# Changes to a nanobody directed at ADP-ribosylation/crystallin J1

The target is ADP-ribosylation/crystallin J1 from Bacteroidota.

Target sequence: MKTVQLYRPVGIREYELILESDSTCFPPRLSWQPIFYPVLNQPYAEQIACEWNTLDEFSGYCGIVTQFALSESHYNTYVVQEVGGSIHNELWVPAEELTLFNEHIVGKIEVVKVFLGEKFIMPDSELLTPTLLKFR

Starting nanobody, numbered sequentially along the chain: QVQLVESGGGLVQAGGSLRLSCAASGSLSSGTLLGWYRQAPGKQRDFLAVINSDGVTMYADSVKGRFTISRDNAKNTAYLQMNSLKVEDTAVYYCAAINRFQPSVVYWGQGTQVTVSS

The two are predicted to dock like this:
């Protein structure tokens, strides 16, 4: 099966939900968020994680770059959006389609990098701590 | 902080058109979408359309083909052109500024009433 490698920067709350799914699913969007935004380039995901998630209280002042494979057949149903410079390529997945999107993820959602913000406090969580310590 | 002011609501006959405006004050980051939502009495607030600073759009299926979102970056203003209006489109329409990089961050306007008469 042909796959496309994609990335998503997440905060601690989203990452905890990913782990609770045995690293197989991204969680539903907040009710006012109509779009799920996986990105095509690791440097782009790192920029978001480092510049935004580390300053965001909801993210726990922590940016976690995830990497996952999507089936190529499902990937081809989306138009790649270029939203800035040459690395700024992302998909706009409607929130109501996220369940179907998750079914086309091949394998596990993996962490490839973590950025810790100035206000970050290590959570007291057996679920989160191994990954956060490993990539510290 | 961001403040949003909607205008252009009112009473219109079924089959008619209205154009809503949403003027944003304050700084909008490149990660911010402007969007339109609506809430009918006794119902939850429903997503309608969003647009980014580059003009990329997404629509709810219920309004696709009838509603068009647009944006004037120089005026920091989003517009919703509503055509072929139906009685079921009667609602309070809200503008929102949504940060896609900080998903918990959202700013709402005060809302503008749209009433579609048969």

All structures and effects described here come from computation rather than experiment.

## Around target Y37, W52 and W92

The first variant carries R100Y in CDR3, where the binder's arginine lies against target Y37 and forms a salt bridge with target E90. With this change, predicted binding suffers greatly. The variant cannot be placed reliably on the target, plausibly because a neutral ring cannot replace the charge pairing with E90. The starting design remains the baseline.

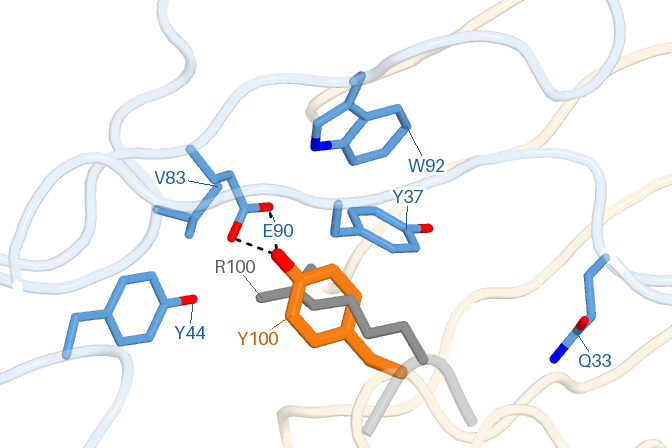
R100Y near target Y37, E90 and W92, with the old side chain in gray, the new one in orange and target residues in blue. Only one of the repeated predictions is pictured each time, with dashes for its possible hydrogen bonds; the discussion ignores those that don't recur across predictions.

The next variant alters binder V56 in CDR2, which touches target Q81 and W92, and binder Q102 in CDR3, which touches target W52 and D56. If V56I and Q102M are applied together, binding is expected to go up. Both positions keep their partners, and M102 also reaches target L55. Added nonpolar surface probably helps, although neither change can be credited alone. Both enter the baseline.

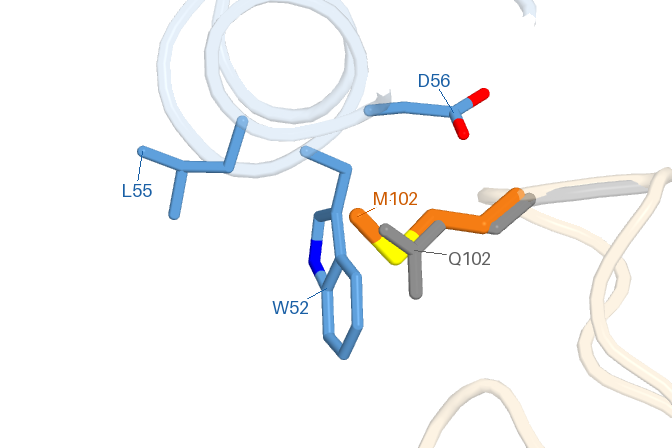
Q102M with target W52, L55 and D56.

## CDR3 and CDR1 along target W32 to Y37

P103A replaces a CDR3 proline that rests on target Q33 and makes backbone hydrogen bonds to target W32 and Q33. Versus the baseline, this variant is predicted to be much the weaker binder. No dependable bound arrangement emerges. Proline restricts the backbone, so alanine may leave the loop too flexible to hold its shape.

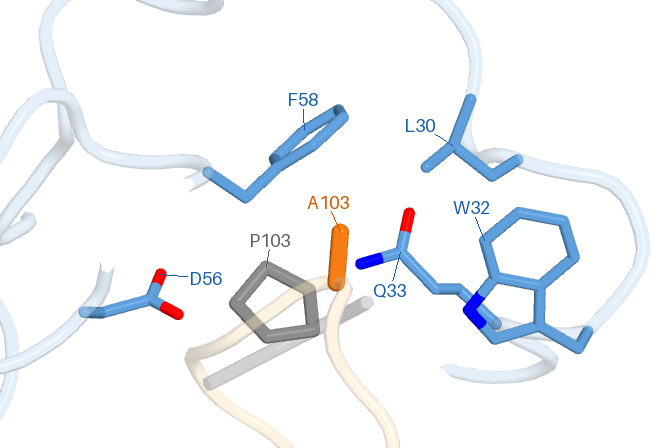
P103A with target W32, Q33 and F58.

In CDR1, binder L33 sits against target W92. When L33K is applied, the modelled association weakens sharply. The new contacts cannot be assigned with confidence, but the likely cost is placing a charged group where a hydrophobic side chain covered the tryptophan.

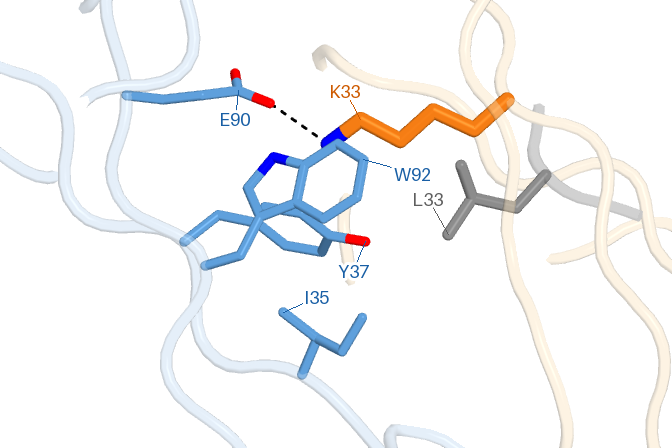
L33K with target I35, Y37, E90 and W92.

L33E puts the opposite charge in place of the same leucine beside target W92. This variant is computed to bind more weakly than the baseline. E33 hydrogen-bonds to target Y37 but gives up the packing on W92. Binder N99 and P103 lose backbone hydrogen bonds to target Q33, and binder R100 loses a hydrogen bond to target Y44. Since both charges fare poorly, the site appears to prefer a nonpolar residue, and leucine stays.

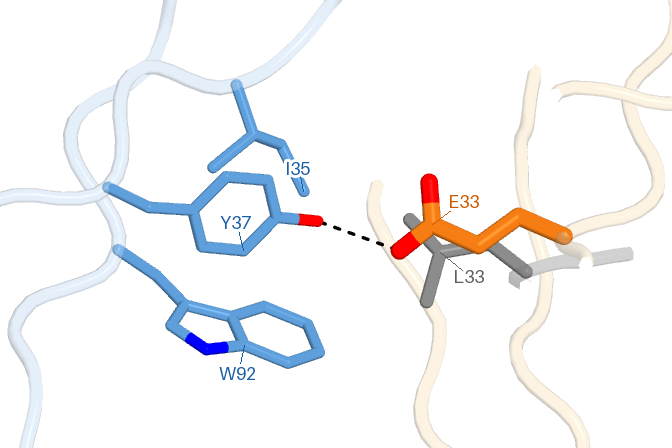
L33E with target I35, Y37 and W92.

P103Y substitutes an aromatic residue for the binder proline that contacts target W32 and Q33. Predicted binding suffers heavily. Y103 touches target E14 and Q33 and keeps a backbone hydrogen bond to Q33, but the nanobody shifts. Binder N99 trades its bond to Q33 for contact with target W52, while binder F101 leaves W52 and binder S104 leaves target F58. Added bulk and lost rigidity probably reshape the loop, and proline is retained.

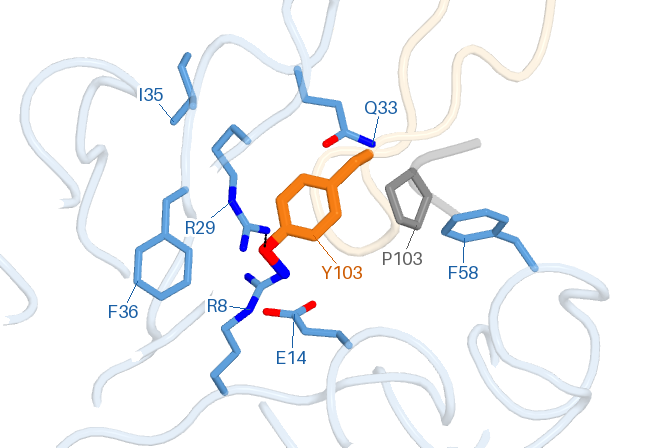
P103Y with target E14, Q33 and F58.

## CDR3 at target W52, F58 and W32

N99H changes a CDR3 asparagine that makes a backbone hydrogen bond to target Q33. If it is applied to the binder, binding is predicted to rise. H99 lies against target W52, binder I98 gains contact with target W32, and binder F101 reaches target P9 and Y37. Binder P103 gives up its contacts with target W32 and Q33, suggesting that broader packing against aromatic residues outweighs those hydrogen bonds. H99 is carried forward.

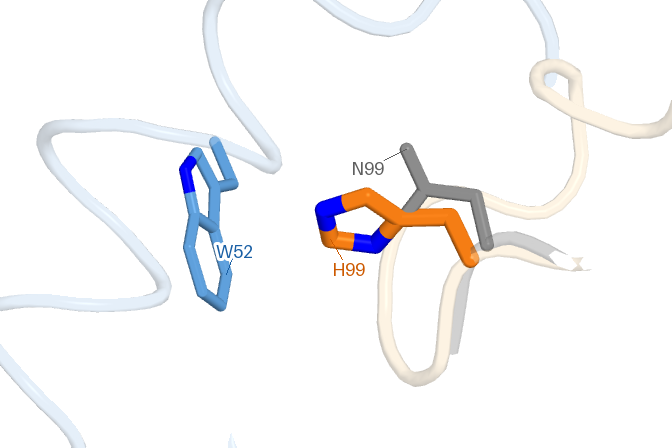
N99H with target W52.

In this baseline, binder S104 hydrogen-bonds to target D56 through both backbone and side chain, and also to the backbone of target F58. By comparison, the S104Y variant is expected to be a far weaker binder. Tyrosine touches target L30 and F58 but makes none of those bonds. Binder F101 also loses target P9 and a backbone bond to target N53, and binder D54 loses its bond to target G84. The site seems to need a small hydroxyl-bearing residue, so serine stays.

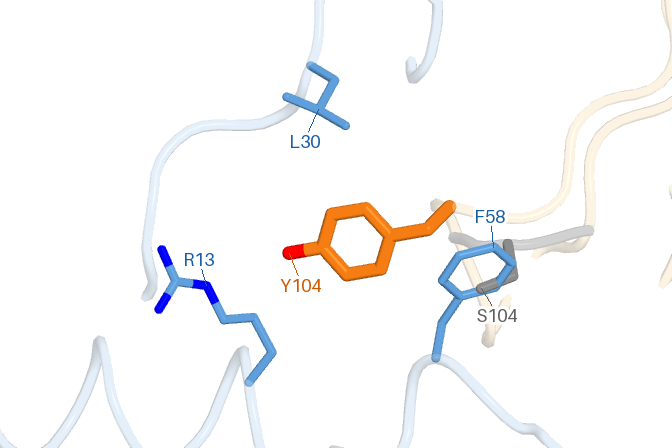
S104Y with target R13, L30 and F58, with the old binder superimposed on the new pose.

Binder I98 in CDR3 leans on target W32. When I98P is applied, the computed association weakens. Proline only grazes the tryptophan, so lost hydrophobic contact is a likely cause, perhaps compounded by backbone strain.

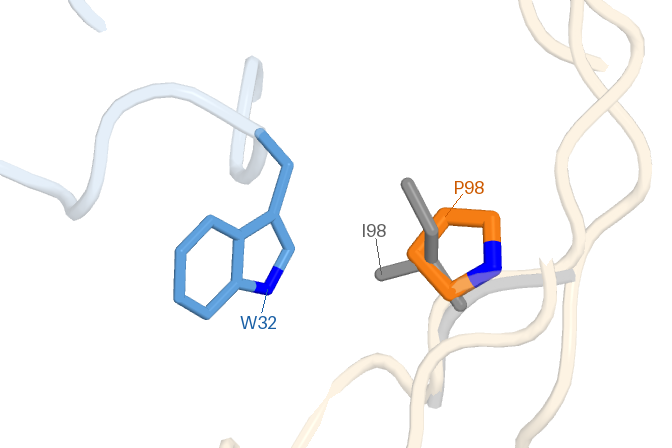
I98P with target W32.

I98F instead enlarges the isoleucine facing target W32. This variant is predicted to bind more weakly than the baseline. F98 contacts target W32 and P34, but binder L33 separates from target W92. The ring may be large enough to disturb neighboring packing. Isoleucine, intermediate in size between the two replacements, is kept.

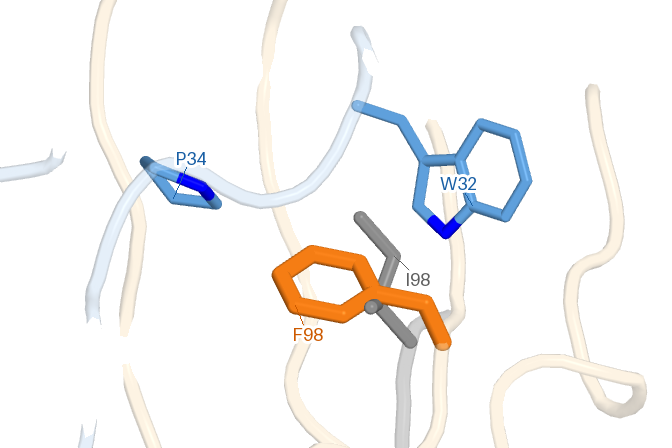
I98F with target W32 and P34.

## Around target G84 and E90

D54H alters a CDR2 aspartate that hydrogen-bonds to the backbone of target G84. With this change, modelled binding suffers severely. H54 touches target V83 and no longer makes the bond. A bulkier, largely neutral ring may suit this loop less well than a small carboxylate, although the contacts alone do not explain so large a drop. Aspartate remains.

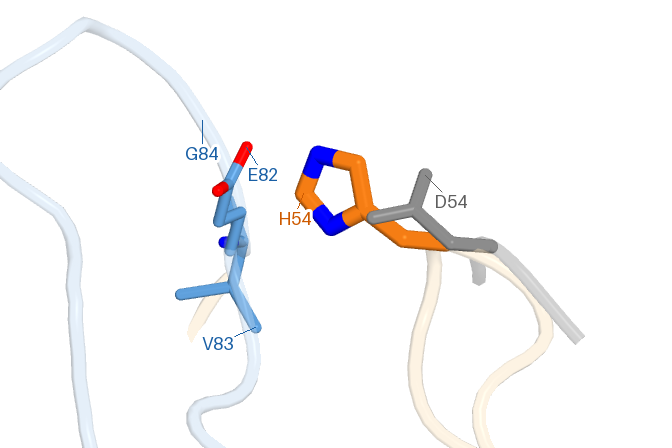
D54H with target E82, V83 and G84.

Binder R100 still rests on target Y37 and pairs with target E90. If R100K is applied, binding is expected to increase. Lysine preserves both interactions, while binder D54 loses its hydrogen bond to target G84, which therefore appears dispensable. A slimmer cation may fit more easily, but no new contact accounts for the gain. K100 joins the baseline.

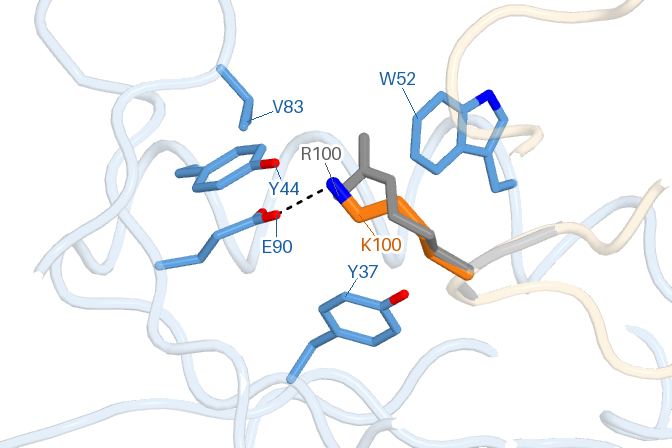
R100K with target Y37, Y44 and E90.

## CDR1 and CDR3 near target W52 to F58

S30N and G31K together change two CDR1 residues that only brush target W52. Versus the baseline, this variant is predicted to be a much weaker binder. K31 lies against W52, and N30 finds no lasting partner. Binder P103 gains a backbone hydrogen bond to target W32 and binder S104 gains packing on target F58, but binder I98 loses W32 and binder F101 loses target P9 and Y37. This rearrangement of CDR3 may be the cost, though it cannot be assigned to either change, and neither is kept.

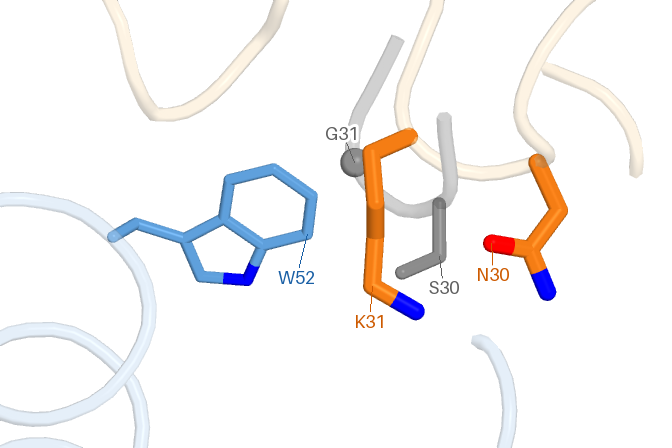
S30N and G31K with target W52.

Binder P103 now sits against target F58. When P103R is applied, the predicted association weakens drastically. The model yields no trustworthy placement. With alanine, tyrosine and arginine all unfavorable, the shared problem is probably the loss of proline's compact, rigid ring.

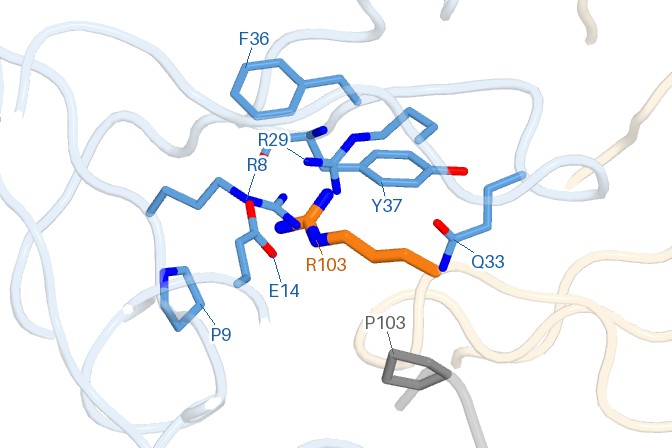
P103R with target R8, E14, R29 and Q33, with the variant superimposed on the earlier design's pose.

K100I and V105R are combined in CDR3, where K100 contacts target Y37 and E90 and V105 makes only marginal contact with target D56. This variant is computed to bind far more weakly than the baseline. I100 still touches Y37 but cannot form the salt bridge, and R105 scarcely engages D56. The changes are not separated, but the result agrees with R100Y in suggesting that position 100 needs a positive charge. Neither is adopted.

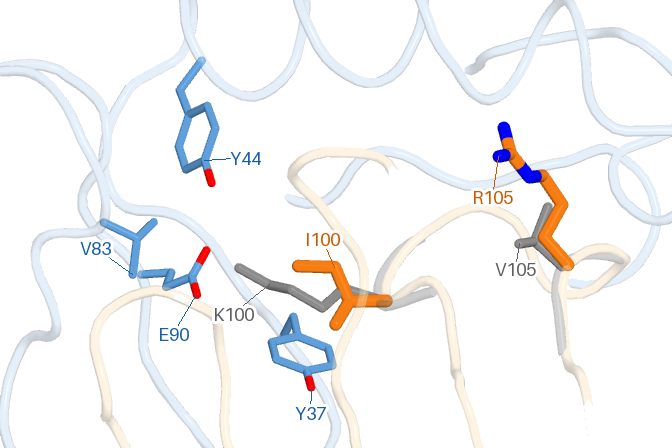
K100I and V105R with target Y37, Y44, V83 and E90.

## The interface as a whole

The best design carries V56I, N99H, R100K and Q102M. It is predicted to bind far better than the starting nanobody, and its interface is modelled with confidence.

Final sequence: QVQLVESGGGLVQAGGSLRLSCAASGSLSSGTLLGWYRQAPGKQRDFLAVINSDGITMYADSVKGRFTISRDNAKNTAYLQMNSLKVEDTAVYYCAAIHKFMPSVVYWGQGTQVTVSS

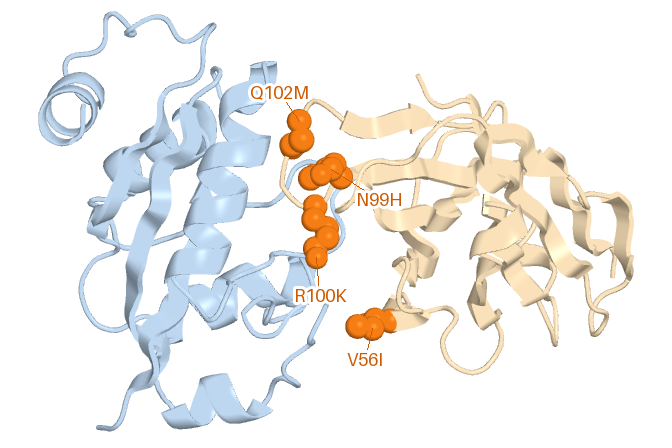
The final complex, with the target in pale blue, the binder in pale orange and the side chains that differ from the start as orange spheres.

The predictions favor a binder that covers the target's tryptophans with nonpolar or aromatic side chains. Binder L33, N52, I56 and M58 surround target W92, while binder H99, F101 and M102 meet target W52. Binder I98 and V106, with framework Y37 and W108, engage target W32, and binder F47 and V50 cover the nearby target P34.

Alongside this packing, they favor a cation at binder position 100 to pair with target E90, with lysine preferred to arginine. They also favor proline at 103, a small hydrogen-bonding serine at 104 facing target D56 and F58, and aspartate over histidine at 54. They argue against a charge at binder position 33, proline or phenylalanine at 98, a bulky ring at 104, and the combined enlargement of 30 and 31. A new contact is expected to be a poor trade when it displaces existing packing on the target's aromatic residues.